The starting design is a 72-residue helical minibinder that sits against ABC transporter family protein 108 from Pseudomonadota, using its first and third helices. All structures and binding effects here are predicted by computation, and none is measured in a lab.

Target sequence: MNNNENVLDVERLSVMYGIVPAVSGASFTVKRGSISTIVGSNGAGKSTIMKALTGLVAPSSGKVRFYGEDITGLAPDALVARGLVLVPEGRRLFKAMTVGENLELGAYREKSKHAIEQGIASVLERFPALKTRLKSQAGSLSGGQQQMVAVGRALMARPRLLLLDEPTIGLAPAIVDTIAQIIQDIAAEGVDVMLVEQNAEMALEIATHAFILERGEIQLQGLASELASSEAVRKAYLGI

Starting binder: RLTEEEANEYLSPLIYAYLFIPDKDISRKTRELEASYLRLYIENPEKATEDEIDDFQEKLLDLYNYVKGLFQ

Predicted starting complex, target first:
């Protein structure tokens, strides 16, 4: 088996909250050079998987390998240091801090002021709408612009794998298209990507490979294009 | 006096900031604030006293402003 093809290998991941199983034996992979997605309804276990991958909750069982390294149970800061970086659901910006200050948070581990300045310049090139807003309070931005800041904050940490937790939730259709394009551009530049989404249509349009999560379990997987075109799969799982 | 929603708006980014900031005092204080938030606003809001709410708000805003100050 060629381990250079797998960015992330998740084997039978389980997460319990007390006696309540939130994720039960989930297995999935992220391939290098592609966009992978997990789609599922609200409450299916998507955020729990993201929390387990980023060290916010401990898995009750299973194993996670990241570029071949066993990262199971590592603390969040150790995972960020390895380049596993999350764009969280709900953005979670410090709204009373400036856009620039929120971006610098993502670069907290970077010791070079020059590198931080270069990182911010790169984010502003990617998101030109933020150029005139760097000193504005993050809370004054539109929801779409706040999402751009959240993505930019994660990019400041120089991810090898970027995880996105429902990046388009609550956004107008035109902004959803913009965020989808941003994700594709990031992947084209060599950052590996996994997203979880309830919006199966957008997720399946941009992903190469998809996993369908229902009630804490991976129900099926395949090429995103094949799952999107299957009438039976669409009716049974996707609501599209 | 912060509403439930306003308190969560201050607390939520602190929880996320823990991912990047390897500071055990920040993580401990954030977890204590999360527990207090649940107790005072979610589990038994009608039993929360003014003193308990005031103490929670003071500690929340102190930690929020401390983290903000790291980037000034």

Binder helix 1 runs past the target's K95, F94 and R92, then sets L19 and F20 into a largely nonpolar patch. The following loop reaches target Y108, while helix 3 covers target F94, M97 and L105. Each trial is compared with the parent sequence, meaning the best design up to that point.

## Trial 1: position 71

The swap is F to Y at position 71, in helix 3, where the phenylalanine lies against target M97, E101, E104, L105 and Y108. The variant is predicted to bind worse and is dropped. Tyrosine loses M97 and E101, perhaps because the ring must shift to accommodate its hydroxyl.

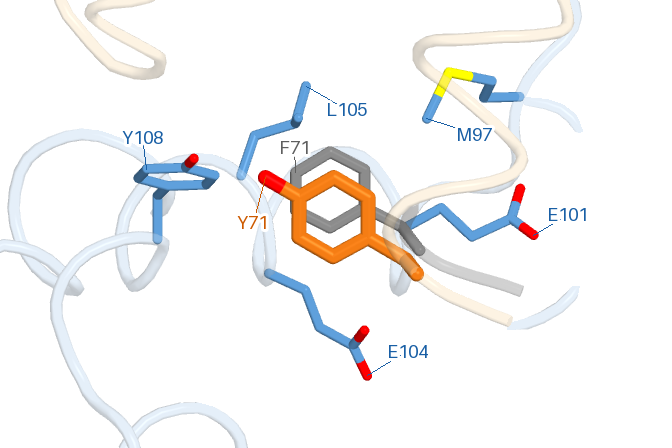
F to Y at position 71, with the old side chain gray, the new one orange, and target M97, E101, E104, L105 and Y108 blue. Dashes in these pictures mark polar contacts in a single prediction; the text goes by what most predictions agree on, which may be fewer bonds.

## Trial 2: position 14

L to R at position 14 replaces a helix 1 leucine that touches target F94. Predicted binding is about the same, so the parent sequence stays. Arginine still meets F94, probably through its aliphatic stem, although the binder shifts and its A17 loses that ring.

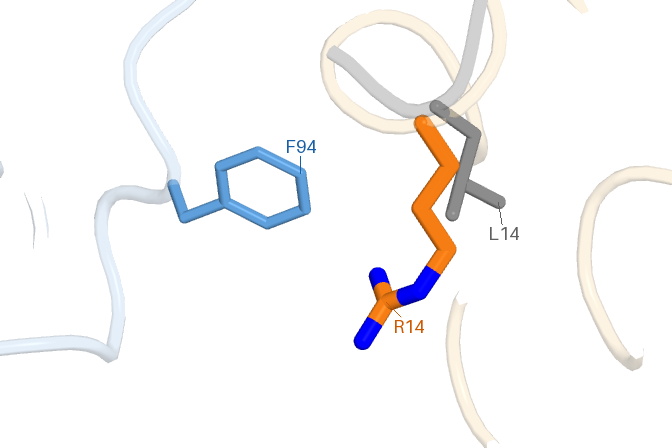
L to R at position 14, beside target F94.

## Trial 3: position 14

L to G at position 14 removes the same side chain from target F94 altogether. The swap is computed to be roughly neutral and is not kept. Glycine only grazes F94, while binder Y18 and L19 pick up target T54. Either the leucine contributes little or the new contacts compensate.

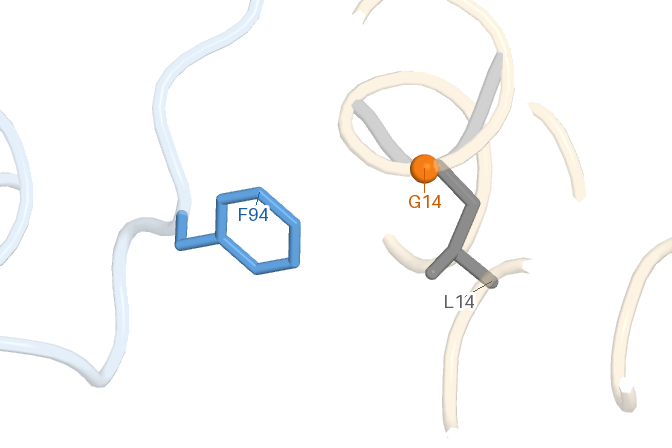
L to G at position 14, beside target F94.

## Trial 4: positions 13, 18, 21 and 71

This trial combines P to L at position 13, Y to K at position 18, I to K at position 21 and F to Y at position 71. On the target, the proline touches L93 and F94, the tyrosine L56 and P76, the isoleucine L105 and Y108, and the phenylalanine the patch from trial 1.

The variant underperforms badly in silico and is discarded. It cannot be placed reliably on the target, so its contacts are unknown. Two lysines facing nonpolar surface may compound the cost of the tyrosine at 71.

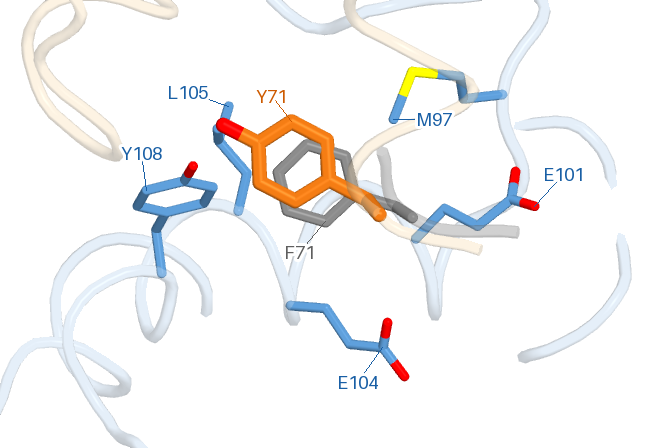
F to Y at position 71, with the variant overlaid on the parent's pose near target M97, E101, E104, L105 and Y108.

## Trial 5: position 22

P to E at position 22 changes a loop residue resting on target D77 and Y108. The modelled interface holds about level, and proline stays. Glutamate loses Y108 and sits near the like charge of D77, a mismatch that solvent exposure may soften.

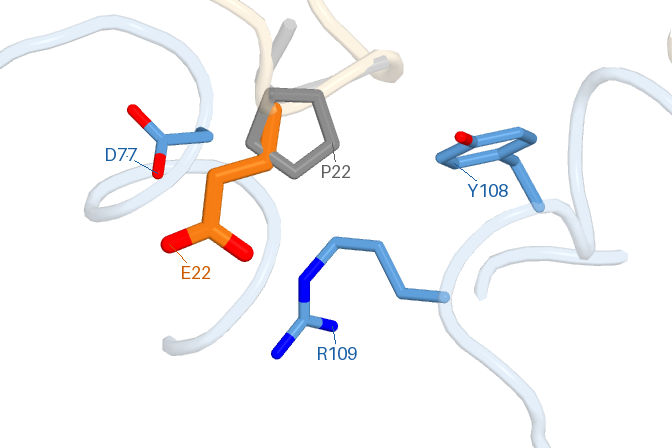
P to E at position 22, with target D77, Y108 and R109.

## Trial 6: positions 9, 13, 17 and 67

The swaps are E to D at position 9, P to D at position 13, A to F at position 17 and V to Y at position 67. Binder E9 forms a salt bridge with target K95, and the other three surround target F94. The modelled interface deteriorates sharply, so none is kept.

Binder D13 pairs with target R92, but the K95 bridge is gone, and of the swapped residues only F17 touches F94. A plausible reading is that charge and bulk disrupt the fit around that ring, though no single swap can be blamed.

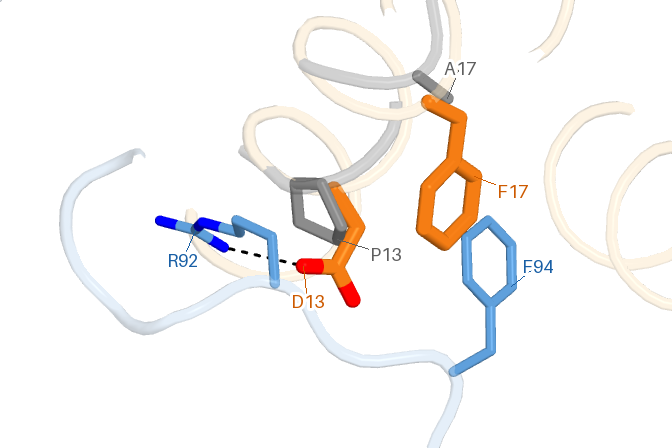
P to D at position 13 and A to F at position 17 near target R92 and F94, with the old binder overlaid on the new pose.

## Trial 7: position 64

Y to D at position 64 replaces a helix 3 tyrosine that contacts target F94 and A96 and hydrogen bonds to the A96 backbone. In silico the variant roughly ties with the parent sequence, which stands. Aspartate hardly reaches F94, and the contacts do not explain why so little changes.

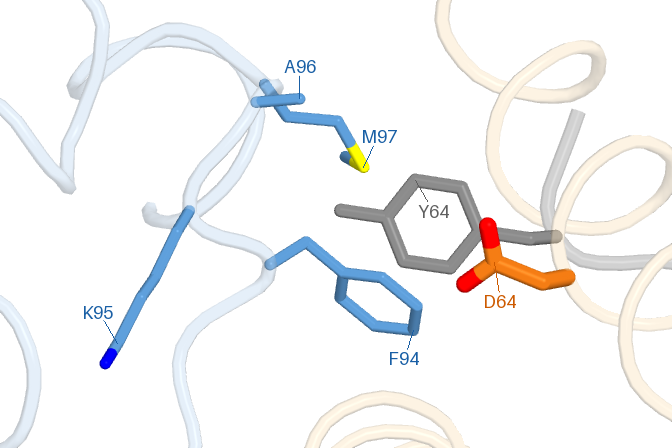
Y to D at position 64, with target F94, K95, A96 and M97.

## Trial 8: position 19

Near the end of helix 1, L to Q at position 19 alters a residue lying against target L56, P76 and L86. This variant is predicted to bind better and becomes the parent sequence.

Glutamine touches target V80 and hydrogen bonds to the backbone of target L86, while its own backbone bonds to target R109. Next door, binder F20 gains target L105, R153 and A154. The amide probably satisfies an exposed backbone group on the strand, which a leucine side chain cannot do.

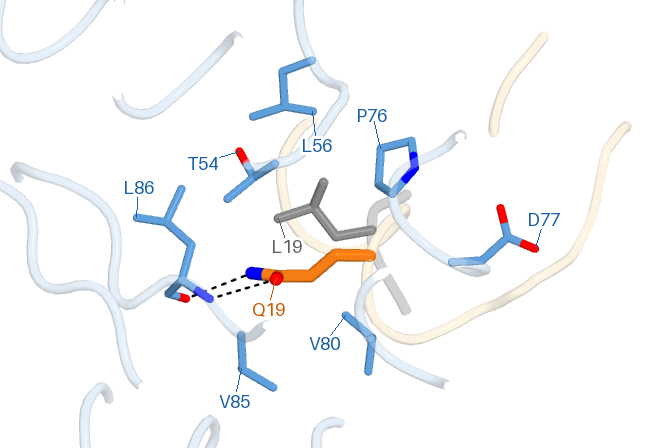
L to Q at position 19, with target residues including L56, P76, V80 and L86.

## Trial 9: position 18

Y to V at position 18 shrinks a side chain that now rests on target P76. The swap is computed to be favorable and is carried forward. Valine keeps P76, binder Q19 joins it there, and binder A17 reaches target L105, although binder Y64 loses contacts. Removing the ring may let helix 1 settle more snugly.

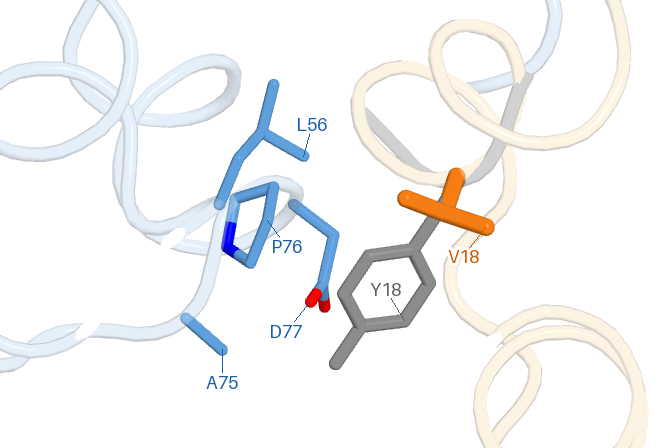
Y to V at position 18, with target L56, A75, P76 and D77.

## Trial 10: position 13

P to T at position 13 replaces the proline lying on target L93 and F94. Predicted binding hardly moves, and the parent sequence is retained. Threonine keeps only F94, while binder E9 trades its salt bridge from target K95 to R92. The gains and losses seem to cancel.

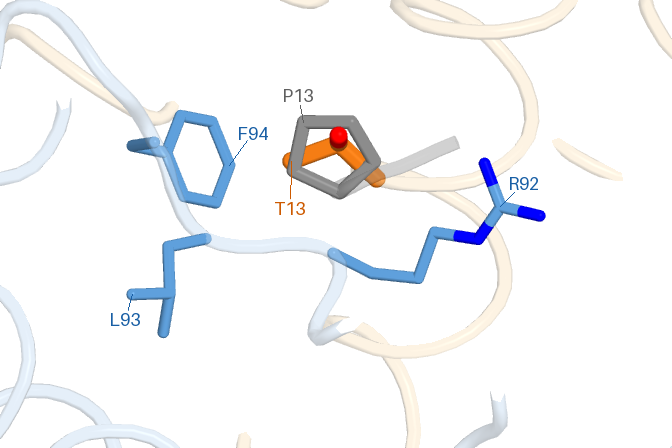
P to T at position 13, with target R92, L93 and F94.

## Trial 11: positions 8, 18, 20 and 68

Here the swaps are N to Y at position 8, V to R at position 18, F to Y at position 20 and K to V at position 68. On the target, the asparagine brushes R92, the valine touches P76, and the lysine meets A96 and M97. The phenylalanine fills a pocket of target V85, L105, G106, R153 and A157.

The combination outperforms the parent sequence in silico and replaces it. Binder Y8 lies against target R92, R18 spans target L56 and P76, Y20 occupies the same pocket, and V68 keeps target M97. Added packing at 8 and 18 could explain the gain, but no swap is tested alone.

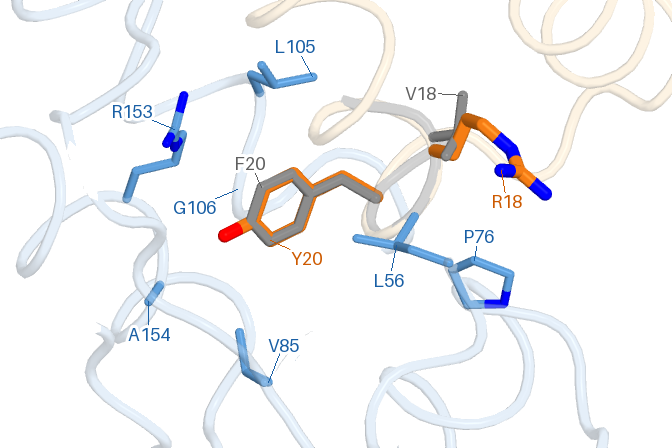
F to Y at position 20 and V to R at position 18, with target L56, P76, V85, L105, G106, R153 and A154.

## Trial 12: positions 8, 13, 71 and 72

This variant carries Y to E at position 8, P to M at position 13, F to T at position 71 and Q to R at position 72. The old residues respectively touch target R92, lie on L93 and F94, span the patch from M97 to Y108, and skim E101. It is predicted to bind far worse and is set aside.

Binder E8 forms a salt bridge with target R92, and M13 keeps the proline's partners, but T71 loses target E101, E104 and Y108. The missing ring at 71 is a likely cause, though the other swaps may contribute.

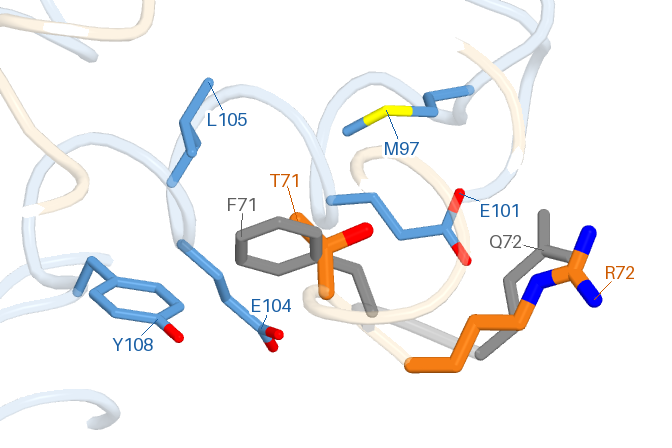
F to T at position 71 and Q to R at position 72, with target M97, E101, E104, L105 and Y108.

## Trial 13: position 12

S to T at position 12 adds a methyl to a helix 1 residue touching target R92. The computed effect is negligible, so serine stays. Threonine holds the same contact, while binder P13 gains R92 and binder Y8 loses it, apparently an even exchange.

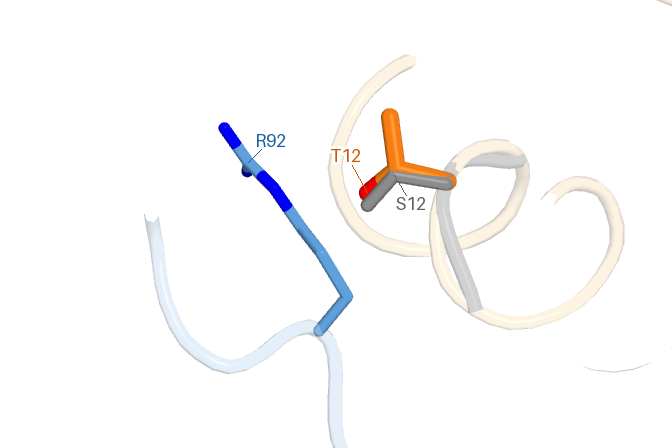
S to T at position 12, beside target R92.

## Trial 14: positions 4, 17, 20 and 44

The swaps are E to K at position 4, A to S at position 17, Y to F at position 20 and N to E at position 44. Binder E4 and N44 make no lasting contact, A17 touches target F94 and L105, and Y20 sits in the pocket by target V85.

The modelled interface is essentially unchanged, and the parent sequence stands. The new residues have the same partners as the old, which suggests that the hydroxyl at 20 matters little and that serine is small enough for 17.

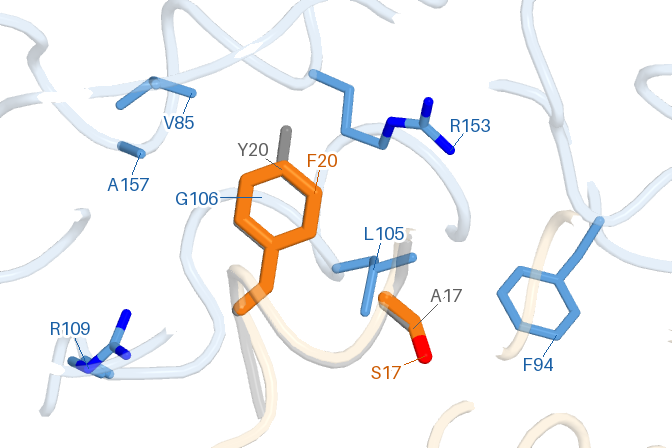
Y to F at position 20 and A to S at position 17, with target residues including V85, F94, L105 and R153.

## Trial 15: position 72

Q to R at position 72 changes the binder's C-terminal residue, which only skims target E101. The variant is predicted to bind about as well and is not adopted. Arginine merely brushes target A96 and E101, so this swap alone is unlikely to explain the drop in trial 12.

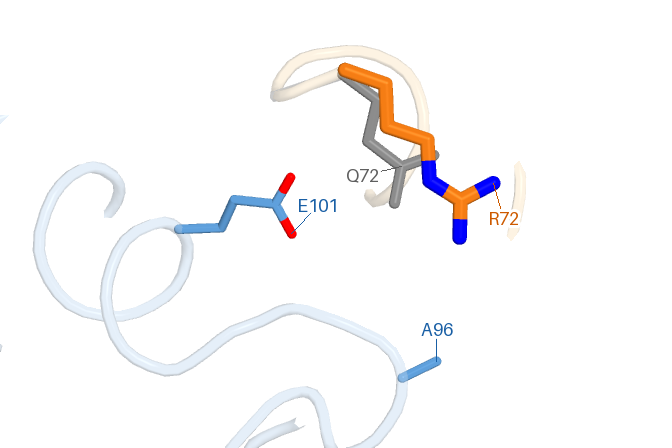
Q to R at position 72, with target A96 and E101.

## The resulting design and what the target wants

The best design comes from trial 11 and is predicted to bind far better than the start. It differs from the start at binder Y8, R18, Q19, Y20 and V68.

Final sequence: RLTEEEAYEYLSPLIYARQYIPDKDISRKTRELEASYLRLYIENPEKATEDEIDDFQEKLLDLYNYVVGLFQ

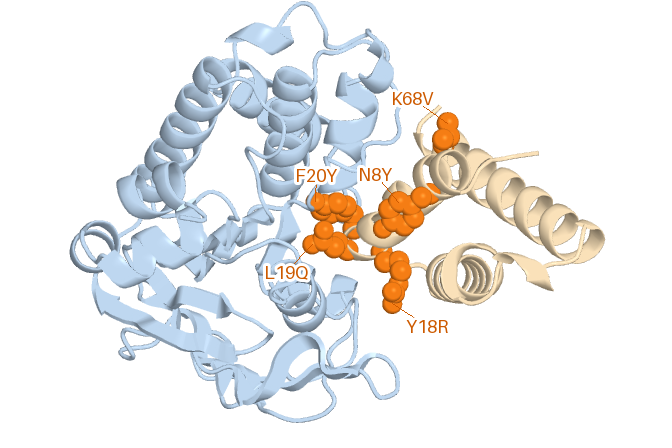
The final complex, with the target pale blue, the binder pale orange, and side chains that differ from the start as orange spheres.

The predictions favor two aromatic anchors: phenylalanine at binder position 71, across target M97, L105 and Y108, and phenylalanine or tyrosine at 20, in the pocket by target V85 and A157. At 19 they prefer glutamine, which can bond to the target's L86 backbone, over leucine. At 18, against target P76, valine is favored over tyrosine, and arginine fits in combination with other swaps. Binder Y16 and I21 also pack into the modelled interface, though neither is varied alone.

Around target F94, the favored designs keep compact, uncharged residues at binder positions 13, 17 and 67, while 12, 14, 22, 64 and 72 tolerate the swaps tried. The predictions argue against tyrosine at 71. With less certainty, since these swaps come in groups, they also argue against a small residue at 71, lysines at 18 and 21, and charge or bulk at 13, 17 and 67.